Student: My nanobody covers a surface made of strands and a neighbouring loop on a PilZ domain-containing protein from Rhizobiaceae.

The target sequence is MSMVMHLAEAKPGKLTTSYKHYYIERPCRILVVGQHLKTKTKYQCLLRHISIGGAMVDFNAHILLPAHFFLQIDGFQEEIGCSQVHRHNSELGVRFNMQLAPEFLSRLIRMNFTSGLI

The starting binder is QVQLVESGGGLVQAGDSLRLSCAASGRTNSLLIVAWFRQAPGKEREFVAAINRVFESTYYADSVRGRFTISKDNAKNTVNLRMNSLKSEDTAIYYCAASPRYLRYPSFRVGEFDYWGQGTQVTVSS

This is the structural model for those sequences.
Amino acid sequence: MSMVMHLAEAKPGKLTTSYKHYYIERPCRILVVGQHLKTKTKYQCLLRHISIGGAMVDFNAHILLPAHFFLQIDGFQEEIGCSQVHRHNSELGVRFNMQLAPEFLSRLIRMNFTSGLI
Amino acid sequence: QVQLVESGGGLVQAGDSLRLSCAASGRTNSLLIVAWFRQAPGKEREFVAAINRVFESTYYADSVRGRFTISKDNAKNTVNLRMNSLKSEDTAIYYCAASPRYLRYPSFRVGEFDYWGQGTQVTVSS
């Protein structure tokens, strides 16, 4: 999946290593587990990019998150264990503690392409 | 506030290998792209390699593909550039740079990077 168009390629010698990540616009929730109780605080977010090993989501810049939490994508029951890797303004980058099952990622991609055709 | 410090430069023979390190300190979780640039005498600073910290994707200039490897070391909080099969034309000051932003179409122009190190000299003799 190449995203290279006509932009900075004006620079000579540009080369990219191929990687697979997908543009997706899908509601999701961040689940933060409390220390002494099994209560989960739920925050709304918007999935923007996903790969088998990580994701970028839009999330309220004013809310502090712990280093570890769960991500739940709308339409899926799986609670995905995440580690916070990047935070800049509303952009939140996470790495999954375990790679996603390839079939789970395939289903997610198919759902979003079908929705985008409507 | 982010500070970047390069290390590992030096004088080597053509064909040798060398490993550069870029140590980041401060608000490092704000950084998304970490890159290496280089500047040979009399030339403009040029892109060498970059890594995306979230997806771990890597990018290389054509002149170094297959010879250089960019990687991150989470334990040491560093980004490294392993340079194999060095040539005299690799002689330059090497700079670590970082950007906090995701780019829809990756761009490796100098102006896309907010944070820069002081540079480390790599000299390759024949």

How do they meet?

Tutor: All structures and binding effects here come from computation, not measurement. Numbering runs sequentially along each chain, without an antibody scheme. The binder's CDR1 lies by target H86 and R87. CDR2 covers target H49 to M56 and reaches V85 and R95, while CDR3 meets target H21, Y23, H49 and H88. Each design is compared with the template, the best so far.

Student: Is Y to E at position 102 expected to increase affinity for the target?

Tutor: Yes, an increase is expected. In CDR3, Y102 hydrogen-bonds to target H21 and rests against H49. E102 hydrogen-bonds to H49 instead, and the binder shifts. A carboxylate is a good partner for histidine, which may explain the gain, though the shift could also contribute. This design becomes the template.

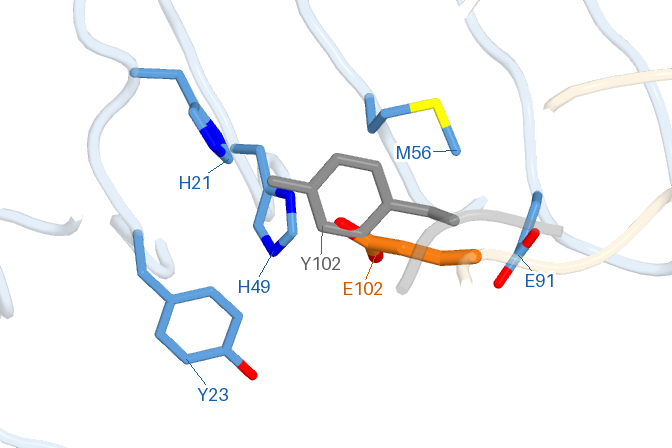
Y to E at position 102, with the old side chain gray, the new one orange, and target H21, Y23, H49, M56 and E91 blue. Here and below, any dashes link polar atoms that lie close in one sampled model; the text goes by what most predictions agree on, which may be fewer bonds.

Student: Is L to T at position 31 an upgrade?

Tutor: No, it is predicted to be a large downgrade. L31, in CDR1, only grazes target H86, yet with threonine no reliable binding arrangement emerges. So slight a contact doesn't explain the loss. Perhaps leucine supports the loop's shape.

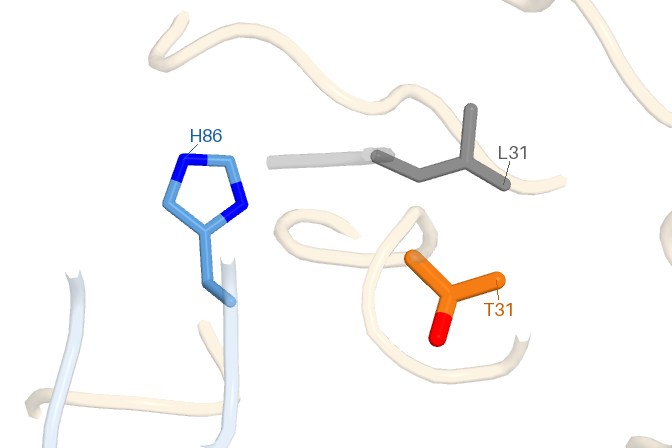
L to T at position 31, beside target H86.

Student: Can the design with R to W at position 53 out-bind the template?

Tutor: No, it is expected to fall far short. R53, in CDR2, lies against target V85 and hydrogen-bonds to its backbone. With tryptophan, the binder can't be placed with confidence. A rigid double ring probably can't reproduce the reach and bonding geometry of flexible arginine.

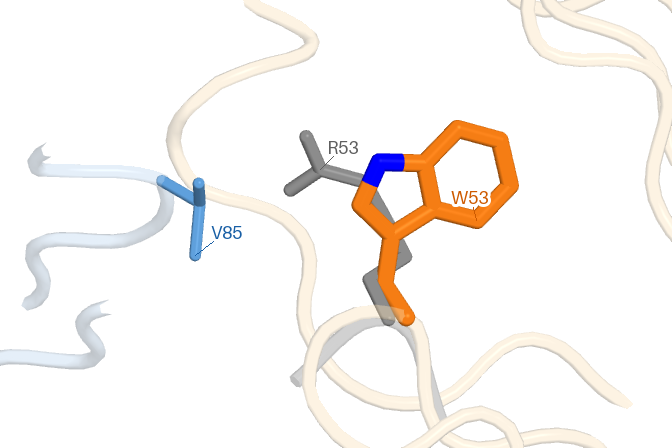
R to W at position 53, beside target V85.

Student: Would I regret ordering Y to W at position 105, binding-wise?

Tutor: Not really; predicted binding is about the same. Y105, in CDR3, brushes target K11. Tryptophan also reaches target P12, K14 and L15, but all only lightly, and such glancing contact seems to add little. The template keeps Y105.

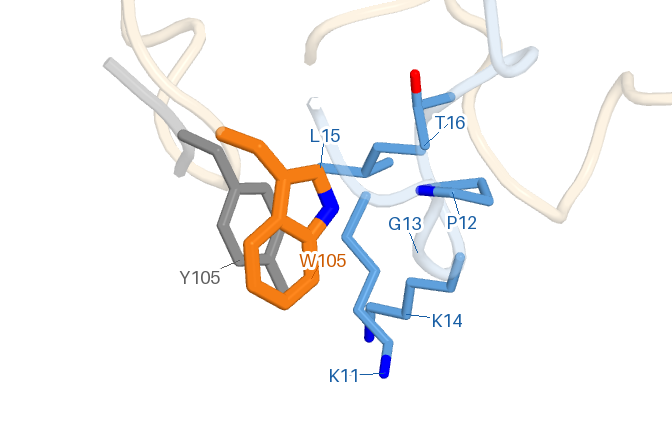
Y to W at position 105, near target K11 through T16.

Student: Is T to I at position 58 deleterious to binding?

Tutor: No, it is predicted to be neutral. The backbone of T58, in CDR2, hydrogen-bonds to target S18. I58 lacks that bond and just skims target T17, so the bond appears dispensable in this template. Threonine stays.

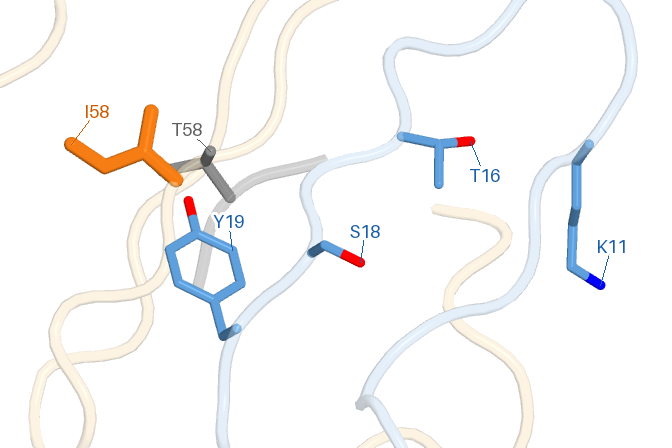
T to I at position 58, with target K11, T16, S18 and Y19.

Student: Summarise the binding consequence of T to L at position 58.

Tutor: Essentially unaltered binding, by prediction. The bond to target S18 goes again, and leucine lightly touches target T16, T17 and Y19. Elsewhere, binder E56 settles against target Y19 and binder R65 hydrogen-bonds to target T16. Gains and losses may cancel, and the template is unchanged.

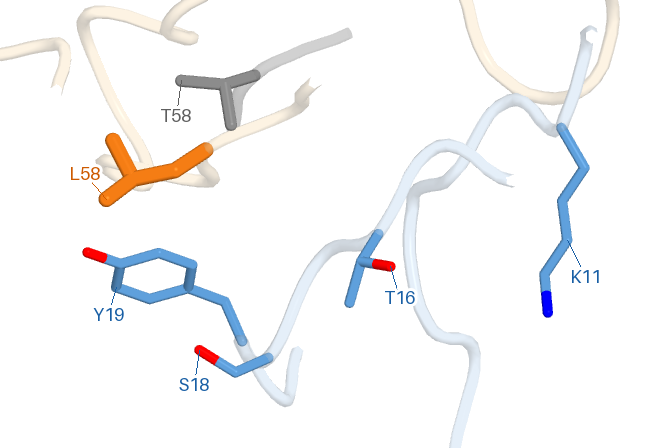
T to L at position 58, with target K11, T16, S18 and Y19.

Student: Is L to E at position 32 expected to raise affinity?

Tutor: No; a large decrease is expected. L32, in CDR1, nestles against target M56 and H86, whereas the glutamate design finds no dependable fit. Burying a charge beside methionine would cost its favorable contact with water, a plausible part of the penalty.

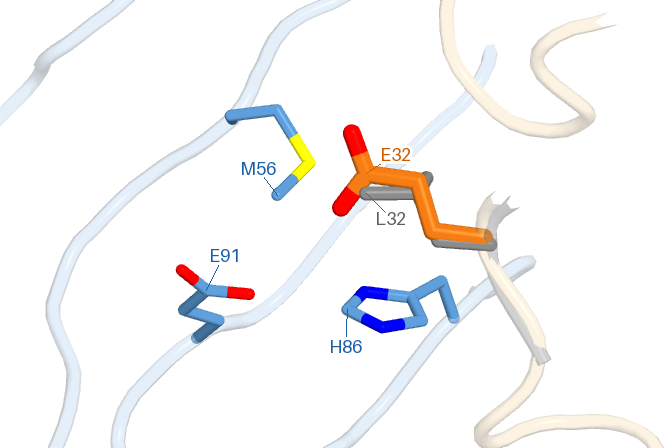
L to E at position 32, overlaid on the earlier design's pose, with target M56, H86 and E91.

Student: Is V to I at position 54 an upgrade?

Tutor: No, a steep downgrade in the predictions. V54, in CDR2, sits among target M56, V85, H86 and G93, and its backbone hydrogen-bonds to target R95. Isoleucine adds just one carbon, yet no convincing complex results. I infer that there is little spare room here.

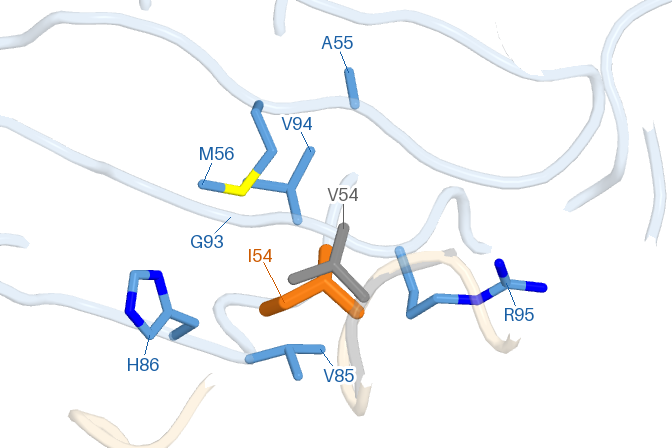
V to I at position 54, overlaid on the earlier design's pose, with target A55, M56, V85, H86 and G93 through R95.

Student: Can the design with L to I at position 32 out-bind the template?

Tutor: No, it is predicted to fall far short. Leucine's fit against target M56 and H86 gives way to an uncertain placement of the whole binder. Isoleucine is equally large and nonpolar but branches nearer the backbone. Glutamate's charge therefore can't be the whole story at this position; shape seems to matter.

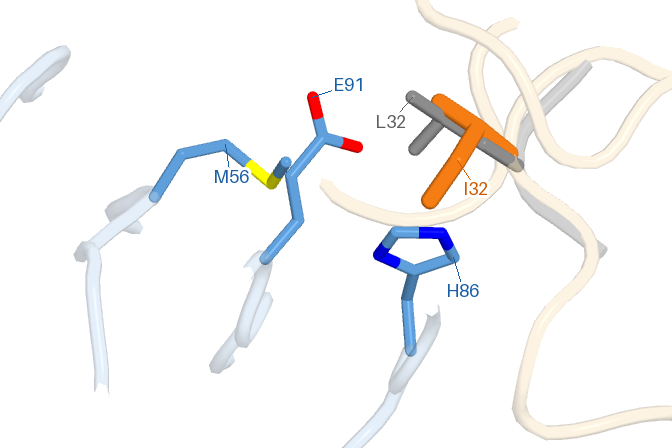
L to I at position 32, overlaid on the earlier design's pose, with target M56, H86 and E91.

Student: Is R to Q at position 27 something I'd regret ordering?

Tutor: Not really; binding is expected to stay about level. Neither side chain at this CDR1 position holds a lasting contact with the target. The binder moves, but the charge appears unimportant. The template retains R27.

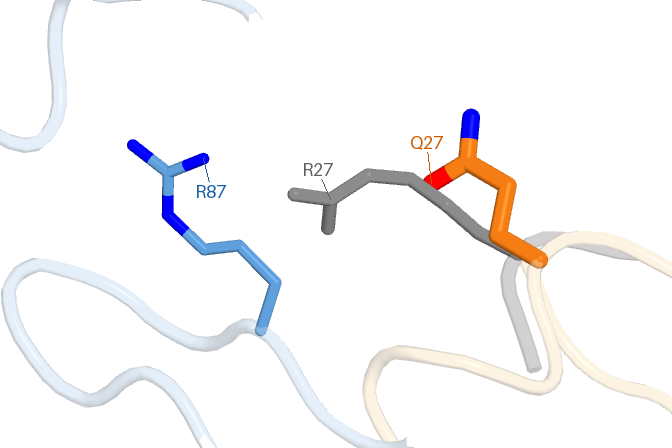
R to Q at position 27, with target R87.

Student: Is F to I at position 55 deleterious to binding?

Tutor: No; it is predicted to be advantageous. F55, in CDR2, lies against target H21, H49, I50, S51, G54, A55 and M56. Isoleucine keeps most of that patch, leaves G54, and hydrogen-bonds to S51 through its backbone.

The binder also shifts. Its E56 now meets target Y19, its S57 meets target H21, and its E102 backbone bonds to target E91, while its N29 loses a backbone bond to target R87. The smaller nonpolar side chain may let the loop seat better. This design is the new template.

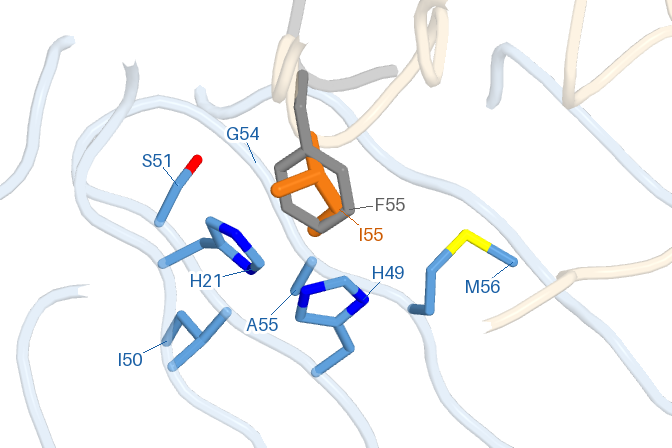
F to I at position 55, with target H21, H49, I50, S51, G54, A55 and M56.

Student: On this template, summarise the binding consequence of V to I at position 54.

Tutor: Greatly reduced binding is predicted. Isoleucine keeps valine's contacts with target M56, V85 and G93 and adds H86, but the binder is displaced. The backbone bond from position 54 to target R95 disappears, as does the salt bridge from binder E56 to R95. This again suggests crowding, with extra contact bought at the expense of polar bonds. Valine stays.

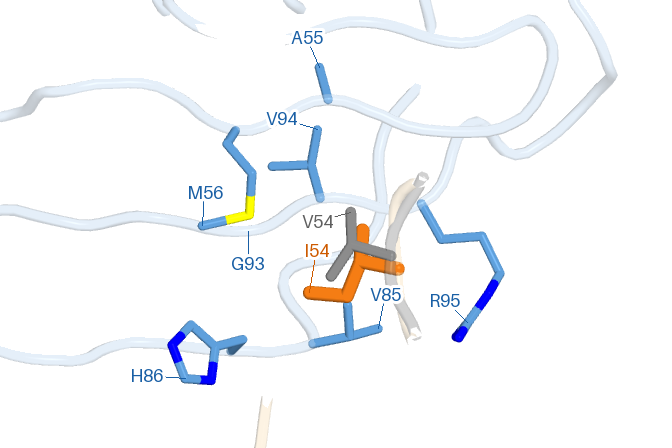
V to I at position 54, with target A55, M56, V85, H86 and G93 through R95.

Student: Is L to F at position 32 expected to increase affinity?

Tutor: No; a sharp decrease is expected. Leucine still rests against target M56 and H86, and phenylalanine leaves the binder without a credible position. Charged, differently branched and aromatic replacements all fare badly, which suggests that this spot needs leucine's particular shape.

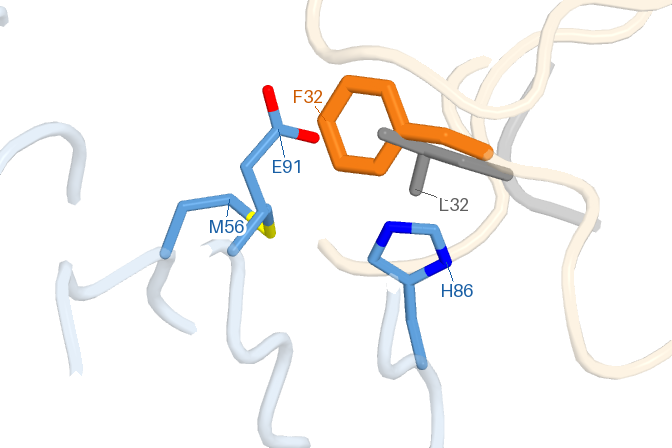
L to F at position 32, with target M56, H86 and E91.

Student: Is T to L at position 58 an upgrade on the current template?

Tutor: Yes, it is a predicted upgrade. Here T58 makes only faint contact with target T17 and S18. Leucine lies firmly against both, and its backbone hydrogen-bonds to S18. The same mutation is neutral with F55, so the shift that comes with I55 probably places the longer side chain where it can help. This design becomes the template.

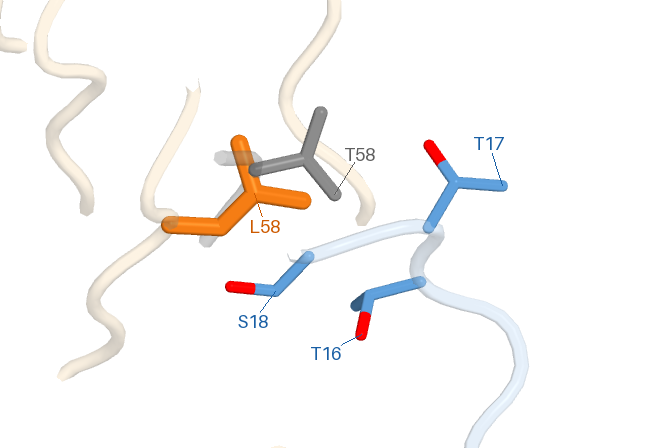
T to L at position 58, with target T16, T17 and S18.

Student: Can the design with S to G at position 57 out-bind the template?

Tutor: No, the prediction is roughly a tie. S57, in CDR2, leans on target H21, which glycine scarcely reaches. Elsewhere, binder V54 gains contact with target V85, binder Y59 hydrogen-bonds to target Y23, and binder R101 meets target H88. These may offset the loss. Serine stays.

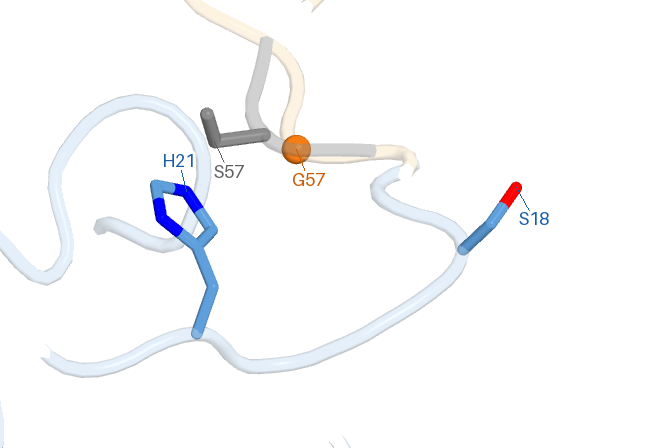
S to G at position 57, with target S18 and H21.

Student: Which design is best overall?

Tutor: The one combining Y to E at position 102, F to I at position 55 and T to L at position 58. It is predicted to bind far better than the starting nanobody, with moderate confidence in its interface.

Its sequence is QVQLVESGGGLVQAGDSLRLSCAASGRTNSLLIVAWFRQAPGKEREFVAAINRVIESLYYADSVRGRFTISKDNAKNTVNLRMNSLKSEDTAIYYCAASPRELRYPSFRVGEFDYWGQGTQVTVSS

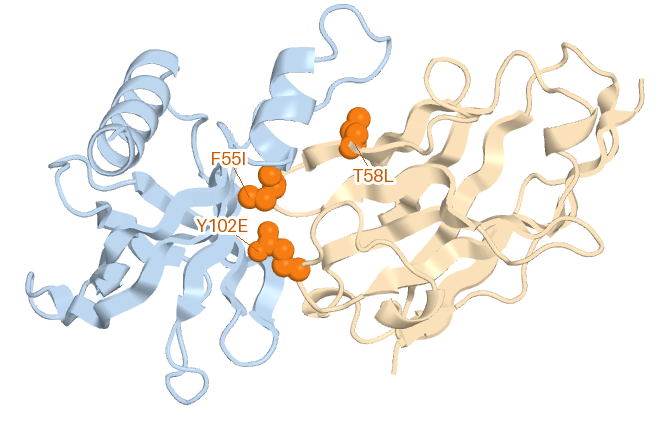
The whole final complex, with the target pale blue, the binder pale orange, and side chains that differ from the start as orange spheres.

Student: What does this target want from a binder?

Tutor: The predictions favor closely fitting aliphatic side chains around target M56: leucine at binder position 32, valine at 54 and isoleucine at 55. Around that core, they favor glutamate at 102 to hydrogen-bond with target H49 and, once I55 is present, leucine at 58 against target T17 and S18. The favored design also holds target R95 through the binder's V54 backbone and E56 salt bridge.

Binder positions 27, 57 and 105 tolerate the mutations tried, without predicted benefit. The predictions argue against threonine for L31, tryptophan for R53, extra bulk at 54, and charge, altered branching or a ring at 32.